# Shaping a minibinder for a PTS EIIA type-2 domain

The target is a PTS EIIA type-2 domain-containing protein from Nitrobacter vulgaris; the sequence shown may cover just one domain.

Target sequence: MQLADYLSEENTLVDVQASTKTDLLSNLCARAAVAASSDEKTVSCEILKREGLGSTGVGGGVAIPHARIPGLKSAFGVLARLQKPIDFEAIDGEPVDIVFLLLLPTATSGEHLNVLAAVARRLRNAEALQALRQAQDGAAFHSAMVA

The starting binder, a 70-residue helical miniprotein: SRERRERERRRERRRLLNEAFEFFLDGIEKYARQGLDRDEIIARIRREFRAENPDSPEAREAAEYFLRML

The two are predicted to dock like this:
């Protein structure tokens, strides 16, 4: 299983501007819905509902907002680096600058949990995080995530 | 001081959360390879984590935080 299967370069975003967690998630959901050919209201509702159960800010400046989306055929990712870190209510109390929005099918296969685990493990890798933060453009940013 | 004790508690909680997080990632990868469905994976990881941390309410709280998010 390779992360490049779930994240194309066109869905990697550098220098994203957002002032709040809710505004960021709404903007990323709108982009993801178009890119994944999914209903924007459905994507936004499921992501915000899931995030409301507990922040996906997993520490180290990283968040992985995710939700199962009715009608989605395969896992789909959007990766963003924020221009300025924002409060995400992360478990370590630190602001977040790296956000991987992950849309999952509603099927109960353990393979979709494995996609989430792979994203999380990559974003816990210190060398990968350093490269993501130092990337000069979208191509470098995408390569740092999927390498 | 009170501020020092708060920093120490925050550091300890982060360590427990990191340990639980690694345990879950390992479990997900293992049980997904076995073809288990989502709920079975979660149930096995919860059971195994509790078995390895029988006397730590703090570790269990950290684990339940991540399990509720899956």
């Amino acid at each position: 299983m390779q992360l490049a299967d779930y994240l194309s370069e066109e869905n990697t975003l550098v220098d994203v501007q957002a002032s709040t967690k809710t505004d960021l998630l709404s903007n990323l959901c709108a982009r993801a819905a178009v890119a994944a050919s999914s209903d924007e209201k459905t994507v936004s509702c499921e992501i915000l509902k899931r995030e409301g159960l507990g922040s996906t800010g997993v520490g180290g400046g990283v968040a992985i907002p995710h939700a199962r989306i009715p009608g989605l055929k395969s896992a789909f990712g959007v990766l963003a680096r924020l221009q300025k870190p924002i409060d995400f209510e992360a478990i370590d109390g630190e602001p977040v600058d790296i956000v991987f929005l992950l849309l999952l099918p509603t099927a109960t296969s353990g393979e979709h949990l494995n996609v989430l685990a792979a994203v999380a493990r990559r974003l816990r890798n210190a060398e990968a995080l350093q490269a993501l933060r130092q990337a000069q453009d979208g191509a470098a940013f995408h390569s740092a995530m999927v390498a | 001081s009170r501020e020092r004790r708060e920093r120490e508690r925050r550091r300890e909680r982060r360590r427990l959360l990191n340990e639980a997080f690694e345990f879950f990632l390992d479990g997900i990868e293992k049980y997904a390879r076995q073809g288990l469905d989502r709920d079975e994976i979660i149930a096995r990881i919860r059971r195994e984590f509790r078995a390895e941390n029988p006397d730590s309410p703090e570790a269990r709280e950290a684990a339940e935080y991540f399990l509720r998010m899956l």

The target site combines a helical face, from G110 to R124, with loops around V58 and I91 and nearby strand residues. It mixes nonpolar side chains with several arginines. Every structure and outcome here is computed, and none comes from measurement.

Each mutant is built on the best design so far and compared with it.

## 1. I42Y

I42Y leaves predicted affinity about the same and is not kept. In the binder's second helix, isoleucine only grazes target L113, while tyrosine rests against it. Binder L70 meanwhile trades target L113 for L116, and other contacts lapse, perhaps offsetting the gain.

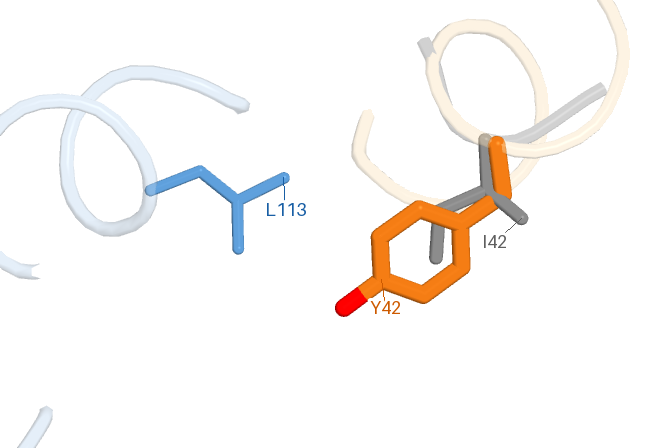
I42Y beside target L113, with the old side chain gray, the new one orange and target residues blue. Throughout, dashed lines are the polar contacts of just the one model drawn; the text counts only contacts that most of the models share.

## 2. L25K

L25K is predicted to weaken binding greatly and is dropped. Leucine, in the binder's first helix, lies against target A117, A120 and R121. The mutant has no reliable modelled pose, so its contacts are unknown. Plausibly, a positive charge suits neither the alanines nor the arginine.

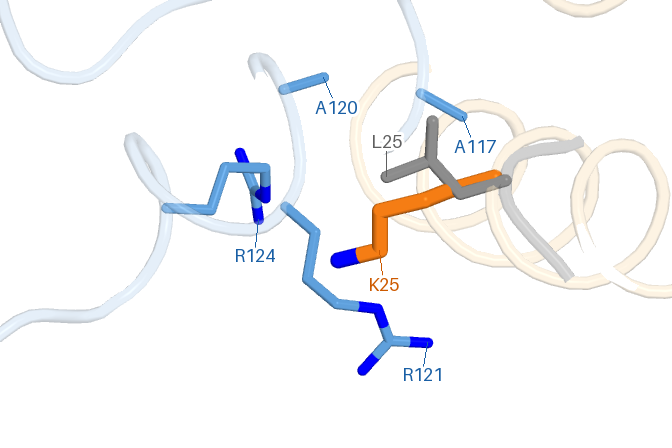
L25K with target A117, A120, R121 and R124.

## 3. Y65F

With Y65F, predicted affinity is higher, and this mutant becomes the best design so far. Tyrosine in the binder's third helix touches target I91 and hydrogen-bonds to the S55 backbone. Phenylalanine gives up that bond but nestles against S55, V58 and I91, suggesting that nonpolar contact is worth more here than the hydroxyl.

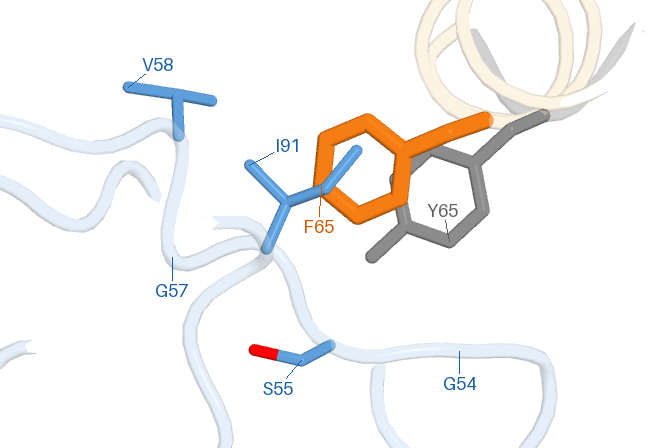
Y65F among target G54, S55, G57, V58 and I91.

## 4. A32V

The calculation favors A32V, which is carried forward alongside Y65F. Alanine in the first helix hardly reaches target G110 and N114. Valine meets both, plus L113, so its two extra methyl groups probably fill spare room.

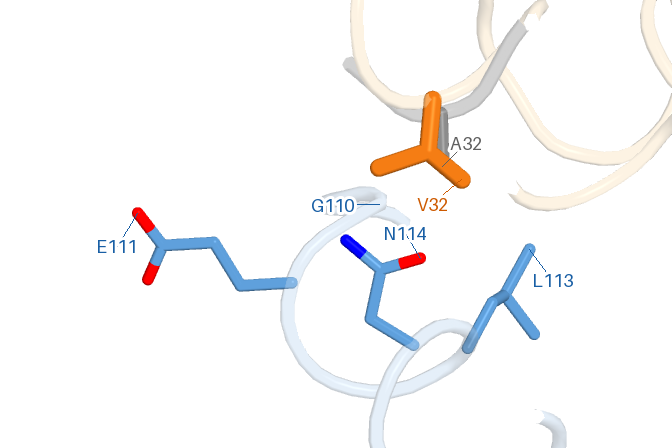
A32V near target G110, E111, L113 and N114.

## 5. L25F

Predicted binding is much weaker with L25F, so leucine stays. The ring keeps target A117 and A120 but exchanges R121 for L116, and binder F21 loses target V58. Nonpolar character alone seems insufficient: the larger side chain may disturb the fit of its neighbors.

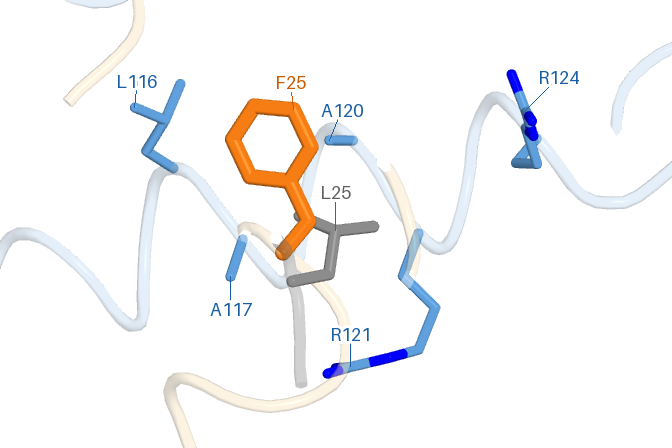
L25F with target L116, A117, A120, R121 and R124.

## 6. E22L

E22L makes little difference to predicted affinity and is set aside. This first-helix glutamate forms salt bridges with target R121 and R124, whereas leucine only leans on R124. The bridges appear dispensable, perhaps because exposed ion pairs compete with water and binder D26 and E29 also pair with R121.

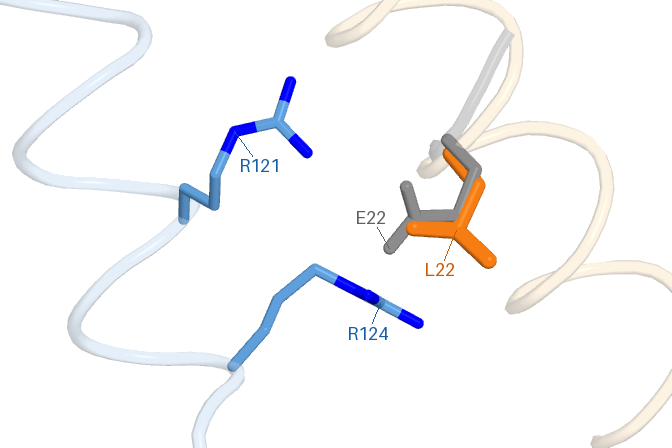
E22L facing target R121 and R124.

## 7. R13F and L25E

Together, R13F and L25E are strongly disfavored by the calculation, and neither is kept. In the first helix, F13 replaces arginine's hydrogen bond to the target I91 backbone with nonpolar contact. E25 gains salt bridges to target R121 and R124 but leaves A117 and A120, while binder E22 loses its bridge to R121. Uncovering the alanines could be costly, although the two swaps cannot be separated.

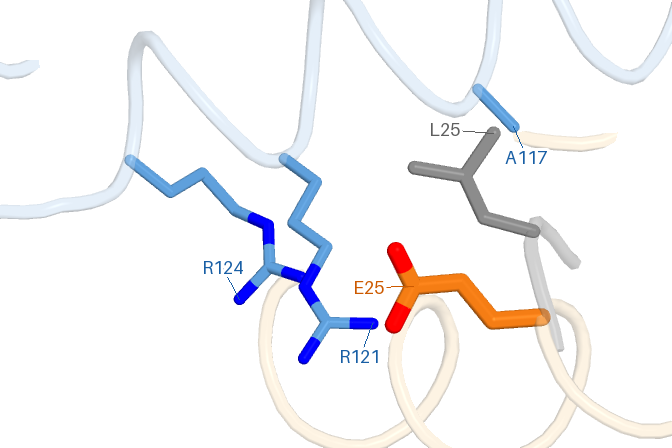
L25E near target A117, R121 and R124, with the old binder laid onto the new pose.

## 8. L70F

L70F is expected to reduce affinity and is discarded. The binder's terminal leucine touches target L113 and makes a backbone hydrogen bond to target R68. Phenylalanine spreads across L113, L116 and A117 but loses that bond. Binder V32 and F65 each lose a contact too, so the ring may gain its surface at their expense.

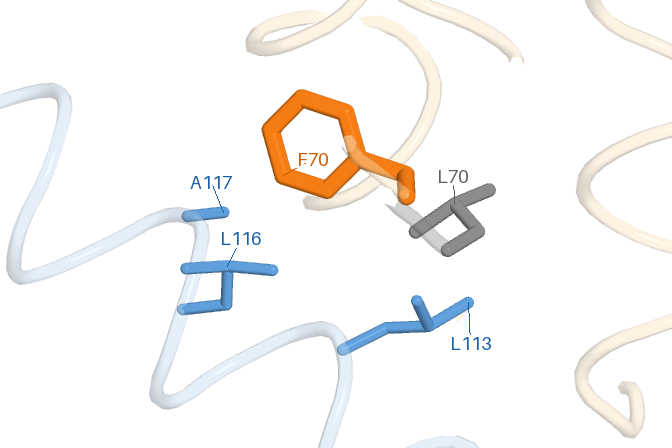
L70F beside target L113, L116 and A117.

## 9. L17D

For L17D, predicted affinity is far lower, and the swap is rejected. The first-helix leucine covers target I91 and D92; aspartate retains only I91. Binder R13 also loses its hydrogen bond to the I91 backbone. A carboxylate is probably a poor partner for a nonpolar side chain and a neighboring acid.

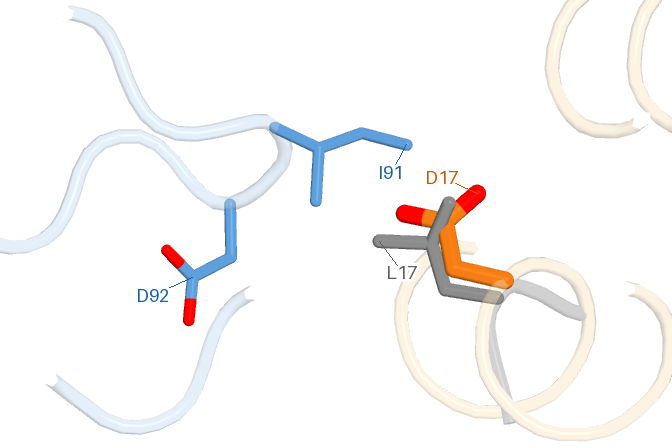
L17D next to target I91 and D92.

## 10. M69Q

Predicted binding is essentially unchanged by M69Q, so methionine remains. At the end of the third helix, it contacts target V58, I64, H66 and L116. Glutamine keeps H66, including the backbone hydrogen bond, touches T56, and hydrogen-bonds to R50 and the S55 backbone. These polar contacts apparently compensate for the nonpolar ones lost.

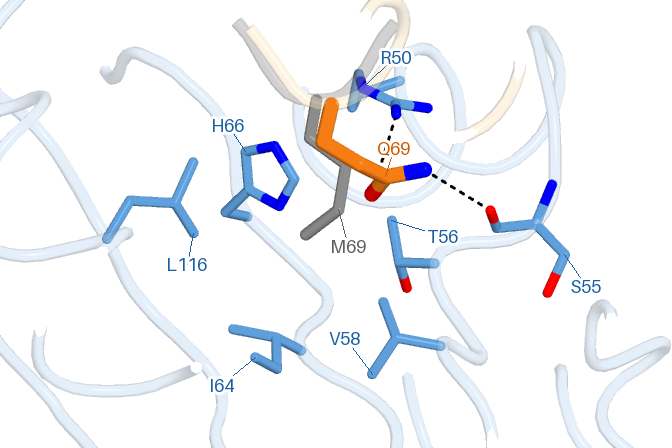
M69Q amid target R50, S55, T56, V58, I64, H66 and L116.

## 11. F21K and R44K

The calculation is roughly indifferent to F21K with R44K, and the pair is not adopted. F21, in the first helix, lies against target V58, A120 and R124. Lysine loses A120 but hydrogen-bonds to the V58 backbone and runs alongside R124, despite their like charges. Binder position 44, in the second helix, has no lasting target contact either way. The new bond may offset the repulsion, though neither swap is tested alone.

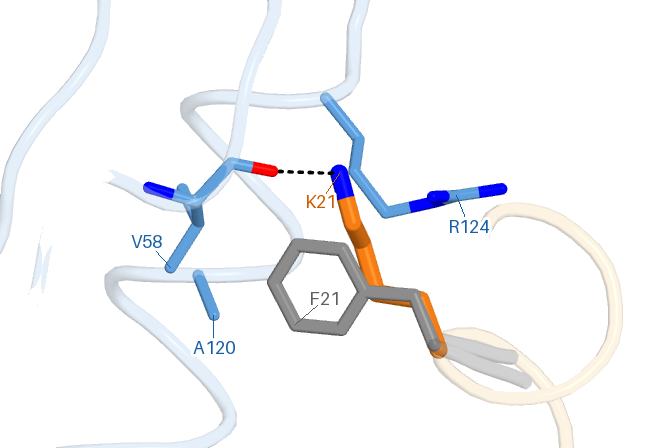
F21K with target V58, A120 and R124.

## 12. F21V

F21V is predicted to weaken binding sharply and goes no further. Valine retains only target R124, losing V58 and A120. Compared with phenylalanine and lysine, it is probably too short to span this gap.

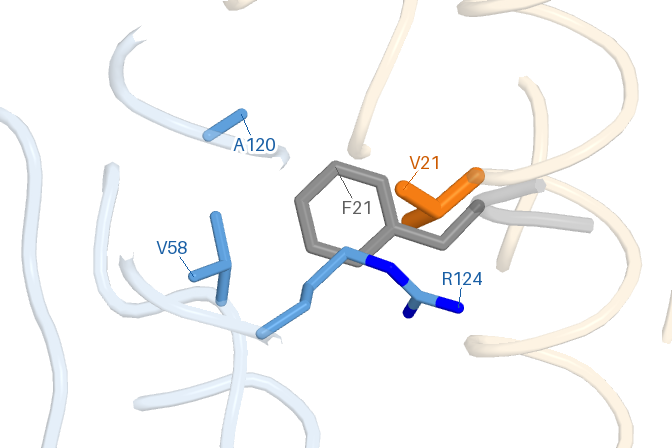
F21V opposite target V58, A120 and R124.

## 13. L17I and I28V

Predicted binding is stronger with L17I and I28V, and both enter the best design so far. Within the first helix, I17 keeps leucine's contacts with target I91 and D92, while V28 only brushes L113, which isoleucine touched firmly, and A117. In the third helix, binder F65 gains target G57 and F66 gains I91. The helices may settle better against the target, but neither swap can take the credit alone.

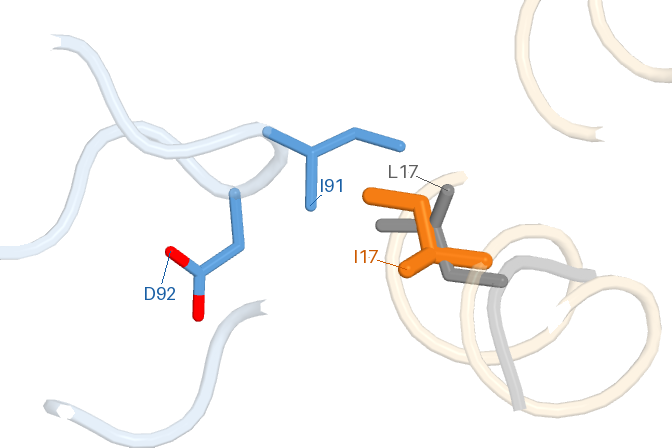
L17I against target I91 and D92.

## 14. F21H

With F21H, predicted affinity holds about level, and phenylalanine is retained. Histidine loses target A120 but still touches V58 and R124, adding a hydrogen bond to the latter. This fits the idea that reach matters more here than a purely nonpolar side chain.

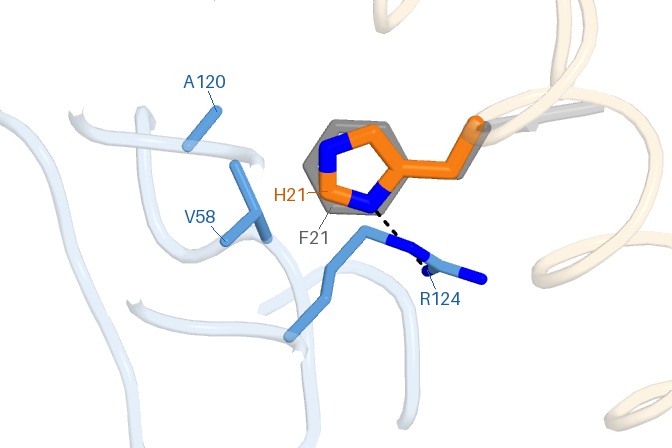
F21H near target V58, A120 and R124.

## 15. R13I and V28I

Combining R13I with V28I is expected to reduce affinity substantially, so both are dropped. I13 has no steady target contact, forfeiting arginine's hydrogen bond to the I91 backbone. I28 presses more fully on target L113 and A117, but binder V32 loses L113 and I17 loses D92. The missing bond, crowding near L113, or both could be responsible.

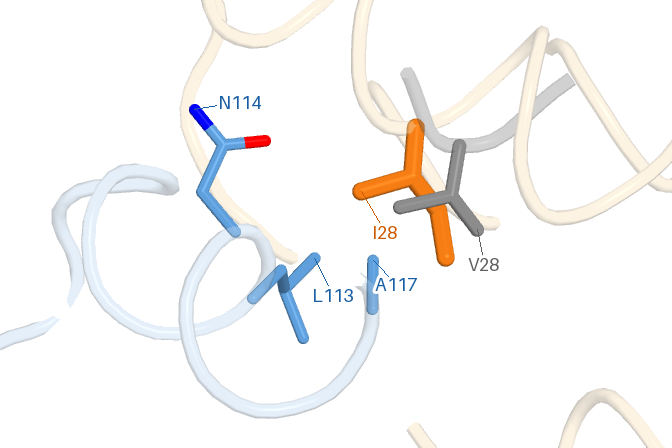
V28I beside target L113, N114 and A117.

## 16. F21Y

F21Y has no appreciable effect on predicted binding and is not taken up. Tyrosine meets target V58, A120 and R124 just as phenylalanine does, and its hydroxyl seems to add little.

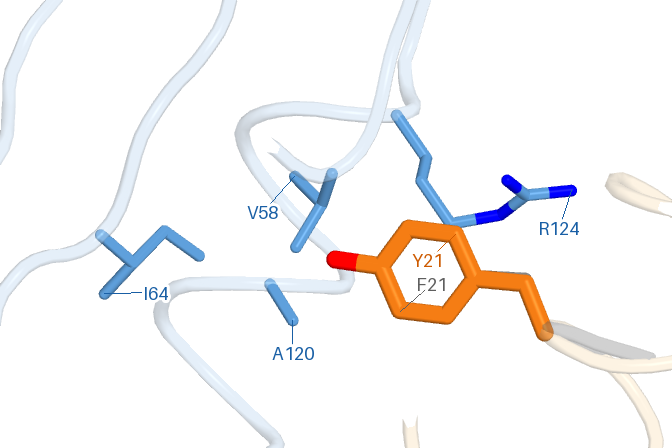
F21Y among target V58, I64, A120 and R124.

## The resulting design

The best design overall is mutant 13, carrying L17I, I28V, A32V and Y65F. Its predicted binding is much stronger than that of the starting binder, and its interface is modelled with confidence.

Final sequence: SRERRERERRRERRRLINEAFEFFLDGVEKYVRQGLDRDEIIARIRREFRAENPDSPEAREAAEFFLRML

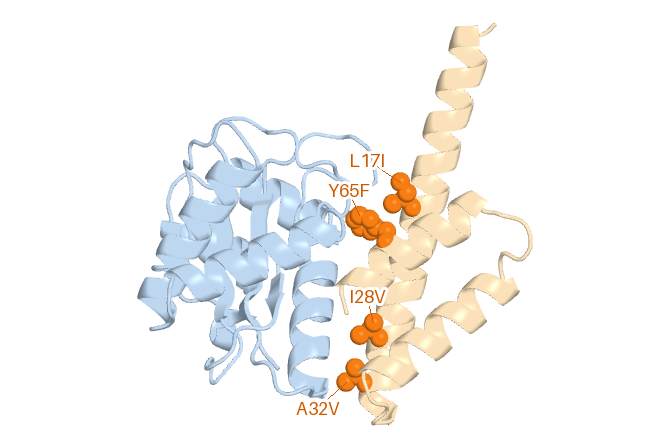
The final complex, with the target pale blue, the binder pale orange and side chains that differ from the start as orange spheres.

## What this target wants from a binder

The predictions favor well-fitted nonpolar side chains on the binder's first and third helices. Leucine is preferred at position 25, over target A117 and A120, and valine at 32, by G110, L113 and N114. Phenylalanine suits position 65, between target S55, V58 and I91. Position 17 favors an aliphatic residue against target I91, with isoleucine supported only in combination with V28.

Binder position 21 appears to need reach toward target V58 and R124: phenylalanine, tyrosine and histidine serve about equally, as does lysine when paired with R44K. Positions 22, 42 and 69 tolerate the alternatives tried. R13 is prudent to keep, although its contribution is never isolated.

The calculations argue against charge or an aromatic ring at binder position 25, aspartate at 17, a short side chain such as valine at 21, and phenylalanine at 70. Across this surface, they favor added contact mainly where it appears to fit alongside the rest of the interface.